Biochemist: The target is a coil-containing protein from unclassified Ackermannviridae, or possibly one domain of it: MTVYTDPFAKMVAAKASQLKLNEAEKAEATKRALADIRKENKREAALEMQTTLNSECDEVVLFLKSSPSVILKDRADTDFHIYLCCDKIGRRVRMFCRSTTLFDTEMMNVILKDVIGDDYKTENKGSGQFQISSVEWDYVPELINKLCAEAREWL

The starting design is a 92-residue minibinder: SDDLTEEERRILALAREFYEKYSERFLAAGSDDEARRVVEAAVDEALAQGASLLETWRGIVRVIGALSGHFSSDTREFIIRTLYDVVKARRR

Structure prediction before any mutation:
Amino acid sequence: MTVYTDPFAKMVAAKASQLKLNEAEKAEATKRALADIRKENKREAALEMQTTLNSECDEVVLFLKSSPSVILKDRADTDFHIYLCCDKIGRRVRMFCRSTTLFDTEMMNVILKDVIGDDYKTENKGSGQFQISSVEWDYVPELINKLCAEAREWL
Amino acid sequence: SDDLTEEERRILALAREFYEKYSERFLAAGSDDEARRVVEAAVDEALAQGASLLETWRGIVRVIGALSGHFSSDTREFIIRTLYDVVKARRR
Repeated sequence: MTVYTDPFAKMVAAKASQLKLNEAEKAEATKRALADIRKENKREAALEMQTTLNSECDEVVLFLKSSPSVILKDRADTDFHIYLCCDKIGRRVRMFCRSTTLFDTEMMNVILKDVIGDDYKTENKGSGQFQISSVEWDYVPELINKLCAEAREWL
Repeated sequence: SDDLTEEERRILALAREFYEKYSERFLAAGSDDEARRVVEAAVDEALAQGASLLETWRGIVRVIGALSGHFSSDTREFIIRTLYDVVKARRR
């Protein structure tokens, strides 16, 4: 029994396969372009926040892996760190507060609750790290200074 | 034993001693005021023995942790918050 393949059907299938490949290539190029735009926007936001922190933060401001970070002046031995993930859309910042050796989880929970109360959600991310969600851009330097001041009270 | 720093040994020794001294008082406290008085007594004794603020916190948190099966979540949270407030106040 010989399988008959309609020449027209083969041509249609080949064209459809080519169009599908073009759509996939276009979708991937679009995805990559959007990722590049997001990366550049995050970098610009991070640099803007870095400039603000350099003038308004009482502690040592670092720029690590394209992100602003803060450590306690003269007490880097404490391992107390604040890292920022800046999202310029909506002008909101996610903050990460970390201590790996100085403070245990219970103390970090109480410090965060004491400083921010119910104003922001916090989440234990593990490994001594807590996330503080959706901090207003203009409040970030003040919140950092408050967190660092409270941490210093235990030194 | 040999893997512990001197600080860790002090904290564990404090926790063992205070578990023996204070566990019954923590479990018998029937009100927030009674629990606070137990916390204050434990903190004041730890500081009088020369423990640092952080050593006091860590030692007493271990005692509370060992007793945690006897507390509701709300009671445990209250005691931990009270411990923080008392230790912080004694700093002054």

Where do they meet?

Structural biologist: The binder's third and fourth helices cover the target's Met107, Val110 and Trp154, charged residues including Glu106, Lys113, Asp114 and Glu150, and a loop from Thr101 to Asp104. All structures and binding outcomes here are computed, not measured.

Biochemist: The first candidate changes the binder's aspartate 85 to tyrosine and valine 86 to threonine, neither in steady contact with the target. Gain or loss?

Structural biologist: A predicted gain, so this becomes the baseline. Tyr85 lies against the target's Val110 and hydrogen-bonds to Asp114, while Thr86 makes no lasting contact. Replacing a negative charge near Asp114 may help, though neither substitution is isolated.

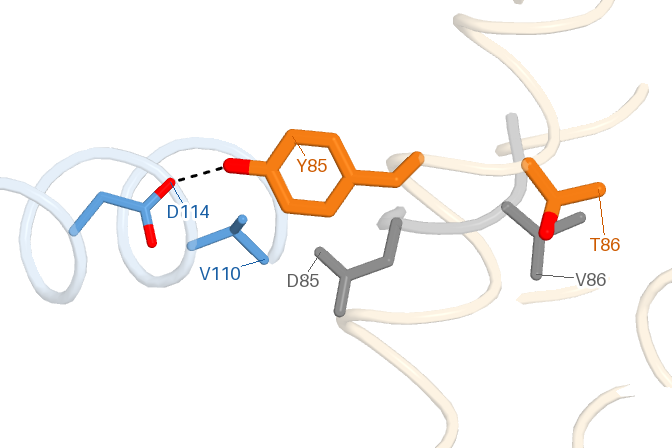
Aspartate 85 to tyrosine and valine 86 to threonine near Val110 and Asp114, with old side chains gray, new ones orange and target residues blue. These views use one predicted model apiece and draw its polar contacts as dashes; the discussion ignores those that don't recur across predictions.

Biochemist: Next are glutamate 77 to aspartate and arginine 81 to glutamine. The originals form salt bridges with the target's Lys113 and Asp114, respectively. Is binding unchanged?

Structural biologist: No, predicted binding falls. Both bridges disappear, probably because aspartate is too short and glutamine is uncharged.

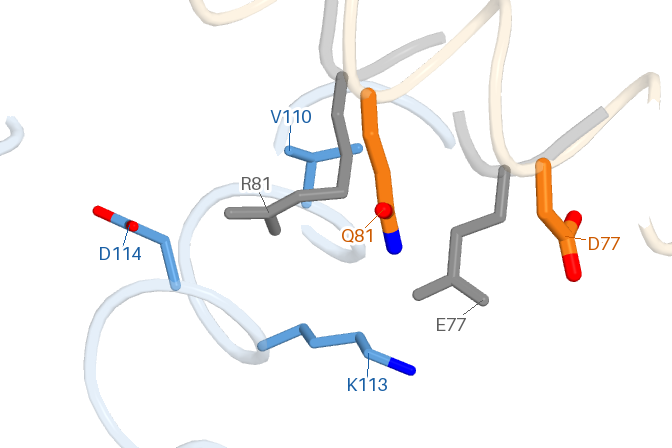
Glutamate 77 to aspartate and arginine 81 to glutamine, near Val110, Lys113 and Asp114.

Biochemist: Leucine 54 rests on the target's Trp154. Does leucine 54 to phenylalanine, with glutamate 77 to lysine, outperform the baseline?

Structural biologist: No, it is predicted to underperform. Phe54 contacts the target's Met107 instead, and Lys77 cannot pair with the like-charged Lys113. Either could be responsible.

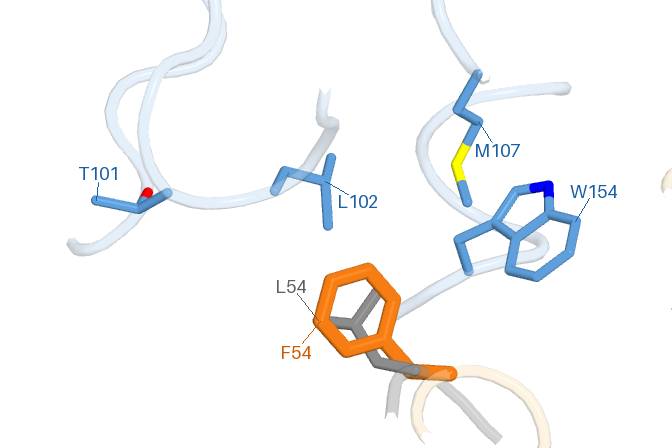
Leucine 54 to phenylalanine, near Thr101, Leu102, Met107 and Trp154.

Biochemist: What's the verdict on leucine 54 to arginine with tyrosine 85 to phenylalanine, at the contacts with the target's Trp154, Val110 and Asp114?

Structural biologist: Much weaker predicted binding. Arg54 leaves Trp154 and hydrogen-bonds to the target's Leu102 backbone. Phe85 touches Asp114 but lacks the hydroxyl to bond with it. Putting a charge in nonpolar surroundings may compound that loss.

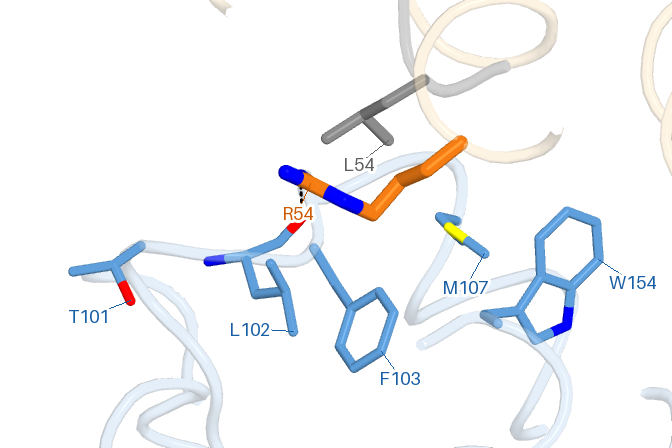
Leucine 54 to arginine, near Leu102, Met107 and Trp154.

Biochemist: Arginine 76 pairs with the target's Glu106, while arginine 92 has no steady partner. How do you rate arginine 76 to tyrosine with arginine 92 to histidine?

Structural biologist: A wash in the predictions, so the baseline stays. Tyr76 leans on Glu106 and hydrogen-bonds to it, perhaps standing in for the salt bridge. His92 stays unengaged.

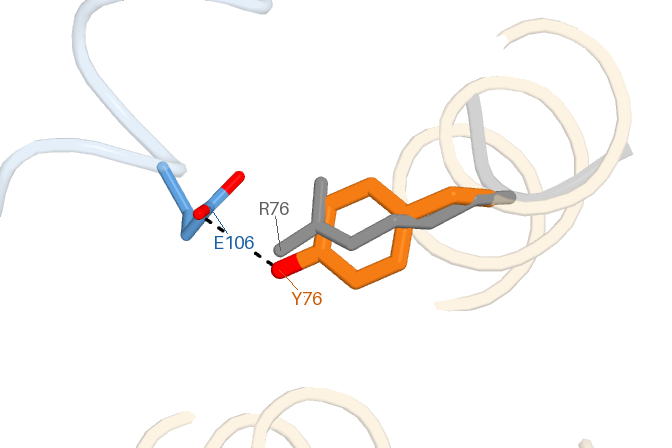
Arginine 76 to tyrosine, beside Glu106.

Biochemist: Tyrosine 84 touches the target's Met107, Val110 and Trp154, and hydrogen-bonds to Glu150 and Trp154. Do tyrosine 84 to isoleucine and leucine 54 to phenylalanine leave binding unchanged?

Structural biologist: No, computed binding drops sharply, and the binder cannot be placed reliably. Isoleucine lacks the ring and hydroxyl, which probably matters, although Phe54 may contribute.

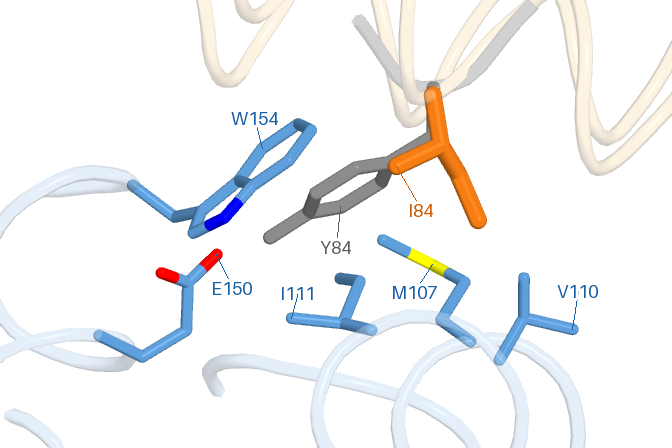
Tyrosine 84 to isoleucine, near Met107, Val110, Glu150 and Trp154.

Biochemist: At those same contacts, does leucine 54 to methionine with tyrosine 84 to asparagine beat the baseline?

Structural biologist: No, it is predicted to do far worse, with no trustworthy arrangement of the complex. Asparagine can hydrogen-bond but seems too small and polar to replace the ring. Methionine's share is unknown.

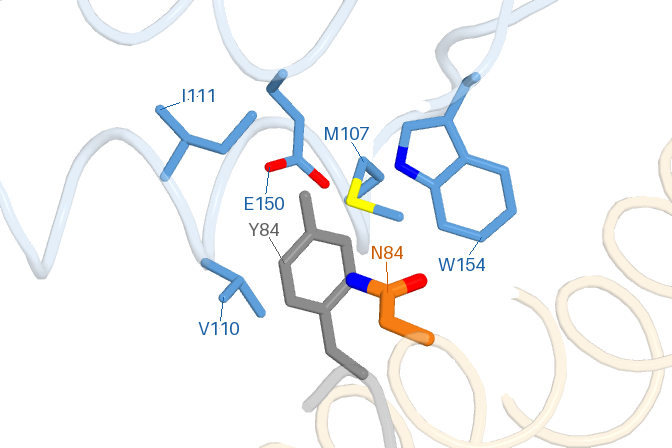
Tyrosine 84 to asparagine, near Met107, Val110, Glu150 and Trp154.

Biochemist: Tryptophan 57 hydrogen-bonds to the target's Asp104 and covers Glu106 and Met107. Your verdict on tryptophan 57 to leucine, with arginine 76 to phenylalanine at the Glu106 bridge?

Structural biologist: Unfavorable, with weaker modelled binding. Leu57 touches Met107 and Trp154, and Phe76 touches Glu106, but neither side chain can hydrogen-bond. The bridges to Lys113 and Asp114 also vanish, so lost polar contacts may explain it.

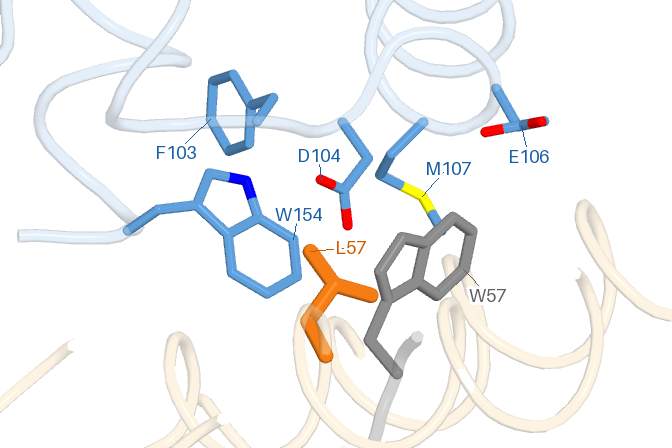
Tryptophan 57 to leucine, near Asp104, Glu106, Met107 and Trp154.

Biochemist: Leucine 53 grazes the target's Trp154, and lysine 88 pairs with Glu150 and touches Glu153. Are leucine 53 to valine and lysine 88 to methionine a gain or a loss?

Structural biologist: A predicted loss. Both new residues meet Trp154, and Met88 still touches Glu153, but that apparently fails to repay the missing Glu150 bridge.

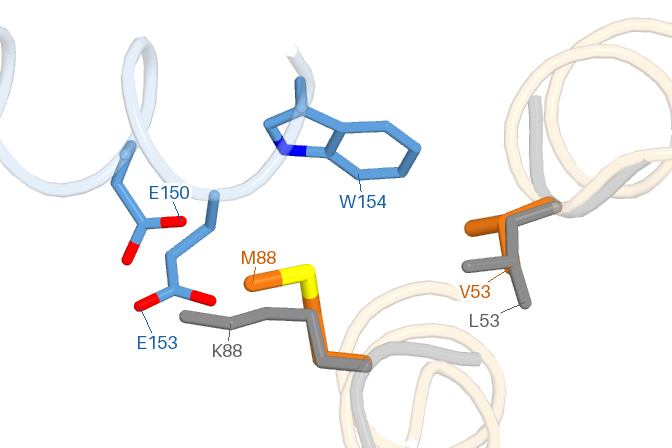
Leucine 53 to valine and lysine 88 to methionine, near Glu150, Glu153 and Trp154.

Biochemist: Arginine 58 pairs with the target's Asp104. Is binding unchanged by arginine 58 to lysine, with glutamate 77 to aspartate at the Lys113 bridge?

Structural biologist: Yes, essentially, in the predictions, so neither is kept. Lys58 hydrogen-bonds to the target's Thr101 and Leu102 backbone, while Asp77 loses Lys113. Either that bridge is expendable or new contacts offset it.

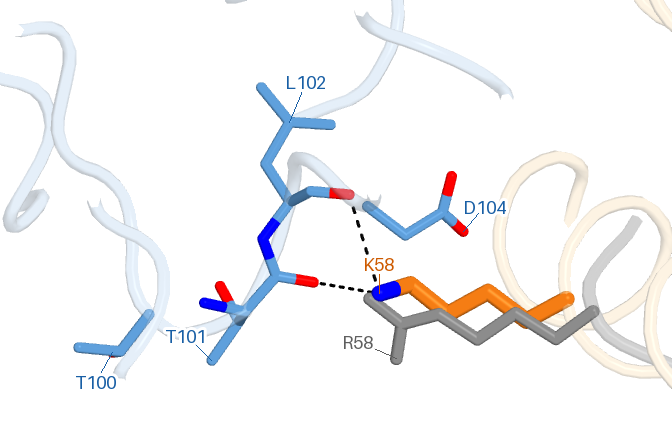
Arginine 58 to lysine, near Thr101, Leu102 and Asp104.

Biochemist: Does arginine 58 to glutamine with tyrosine 84 to valine do better than the baseline? They alter the Asp104 bridge and the contacts around the target's Met107.

Structural biologist: No, predicted binding is far weaker, and the binder's placement is uncertain. Every replacement of Tyr84 so far shares this result, suggesting the ring matters, though each comes with another substitution.

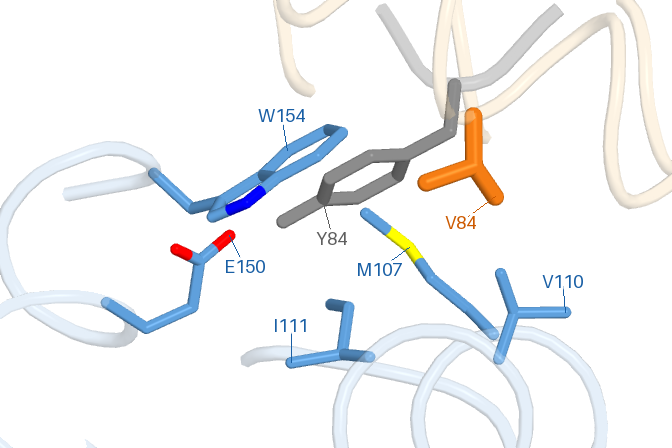
Tyrosine 84 to valine, near Met107, Val110, Glu150 and Trp154.

Biochemist: What about leucine 53 to methionine, at that glancing Trp154 contact, with glycine 65 to leucine, where there is no steady contact?

Structural biologist: Favorable: stronger predicted binding, and a new baseline. Met53 settles against the target's Trp154, while Leu65 and the binder's Ile80 meet Glu106. Added packing probably helps, and leucine also suits a helix better than glycine.

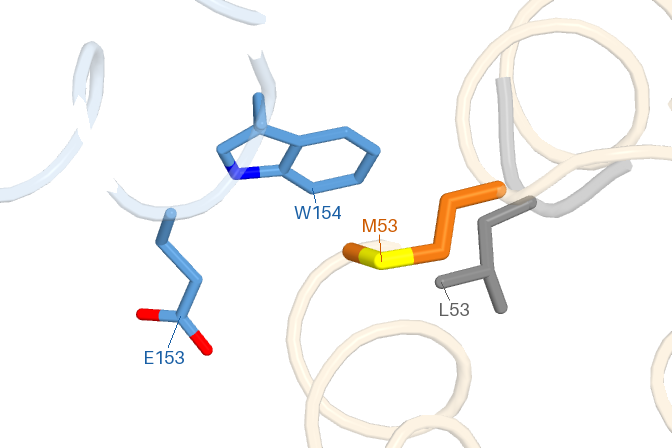
Leucine 53 to methionine, near Glu153 and Trp154.

Biochemist: Arginine 58 now hydrogen-bonds to the target's Thr101 and Leu102 backbone, and serine 68 has no steady partner. Gain or loss for arginine 58 to lysine with serine 68 to lysine?

Structural biologist: A computed gain, and both carry forward. Lys58 keeps those bonds and adds a bridge to Asp104, and the binder's Leu54 reaches Thr101. Lys68 makes no lasting contact, but its charge might suit the acidic surface, so credit is uncertain.

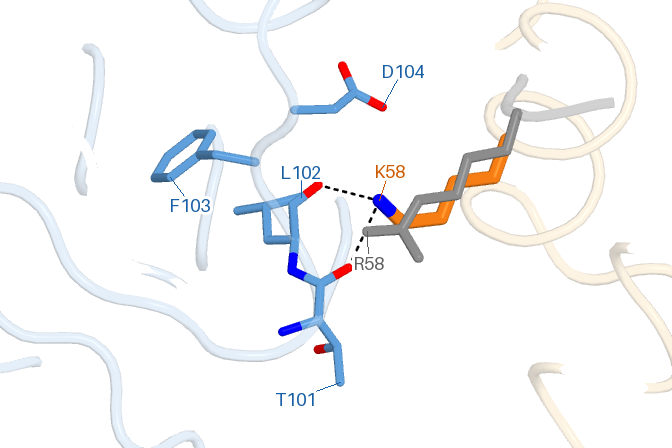
Arginine 58 to lysine, near Thr101, Leu102 and Asp104.

Biochemist: Do aspartate 3 to glycine and arginine 76 to tyrosine leave binding unchanged? Neither original steadily touches the target in this baseline.

Structural biologist: Yes, predicted binding holds level, and the baseline stands. Gly3 has no partner, and Tyr76's hydrogen bond to the target's Glu106 brings no evident benefit.

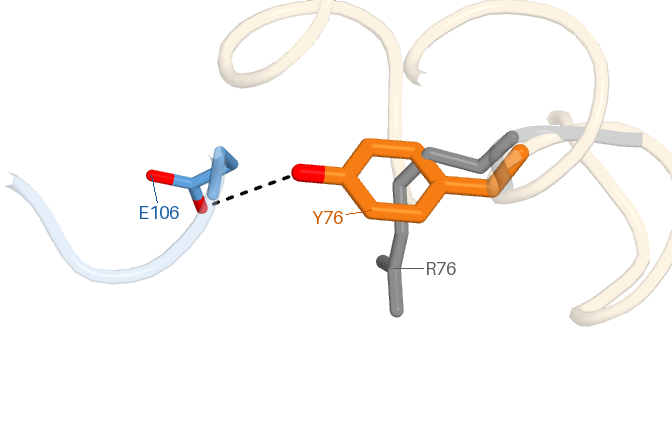
Arginine 76 to tyrosine, beside Glu106.

Biochemist: Does glutamate 77 to glutamine with tyrosine 85 to methionine outperform it? The originals bond to the target's Lys113 and Asp114.

Structural biologist: No, it is expected to underperform. Both contacts go, plausibly for want of the charge and the hydroxyl, and the binder's Tyr84 loses Met107.

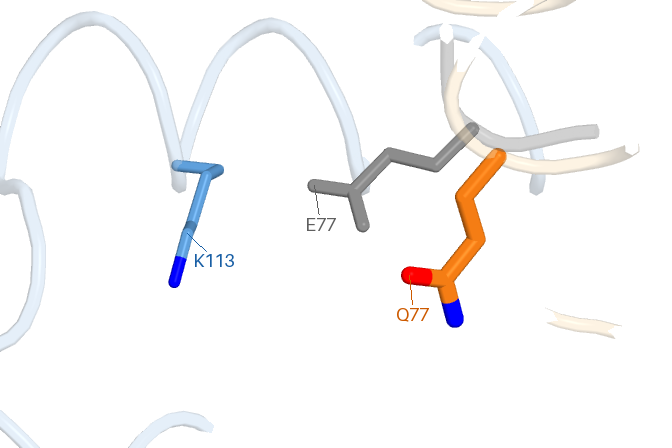
Glutamate 77 to glutamine, beside Lys113.

Biochemist: Lysine 58 holds the target's loop, and lysine 88 bridges Glu150 and Glu153. Your verdict on lysine 58 to arginine with lysine 88 to methionine?

Structural biologist: Weaker predicted binding. Arg58 keeps the same bonds, while Met88 packs against Glu153 and Trp154 without either bridge. That points to the lost charge, though the binder's Leu54 also leaves Thr101.

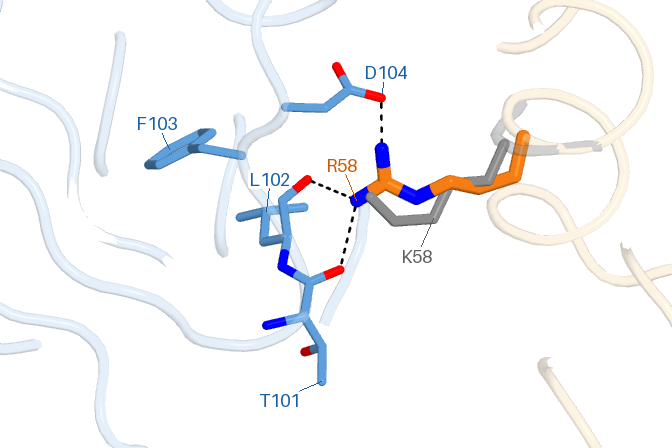
Lysine 58 to arginine, near Thr101, Leu102 and Asp104.

Biochemist: Which design is best overall?

Structural biologist: The one carrying Met53, Lys58, Leu65, Lys68, Tyr85 and Thr86, with a confidently modelled interface and far stronger predicted binding than the start: SDDLTEEERRILALAREFYEKYSERFLAAGSDDEARRVVEAAVDEALAQGASMLETWKGIVRVILALKGHFSSDTREFIIRTLYYTVKARRR

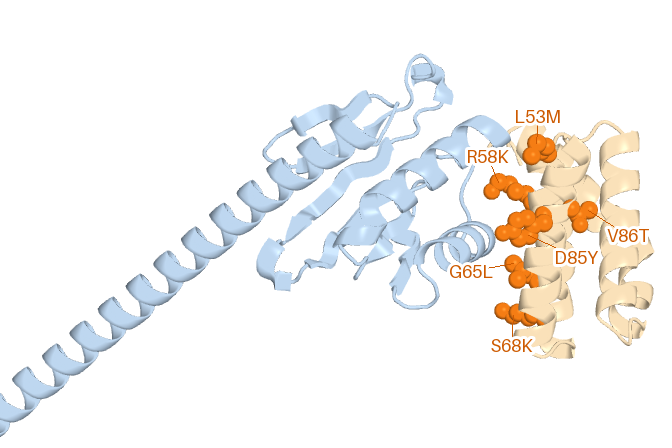
The final complex, with the target pale blue, the binder pale orange and side chains differing from the start as orange spheres.

Biochemist: So what does this target want from a binder?

Structural biologist: With the caution that every substitution comes paired, the predictions favor a nonpolar center: the binder's Tyr84 and Trp57 over the target's Met107 and Trp154, with Met53, Leu54 and Leu65 packing nearby. Around it they favor complementary polar groups: a positive residue at binder position 58 for Asp104 and the loop backbone, Arg81 and Tyr85 for Asp114, Lys88 for Glu150 and Glu153 and, less certainly, Glu77 for Lys113. Position 76 tolerates arginine or tyrosine. They argue against shrinking the aromatics at 57 and 84, putting arginine or phenylalanine at 54, or giving up the charge at 88 or the hydroxyl at 85.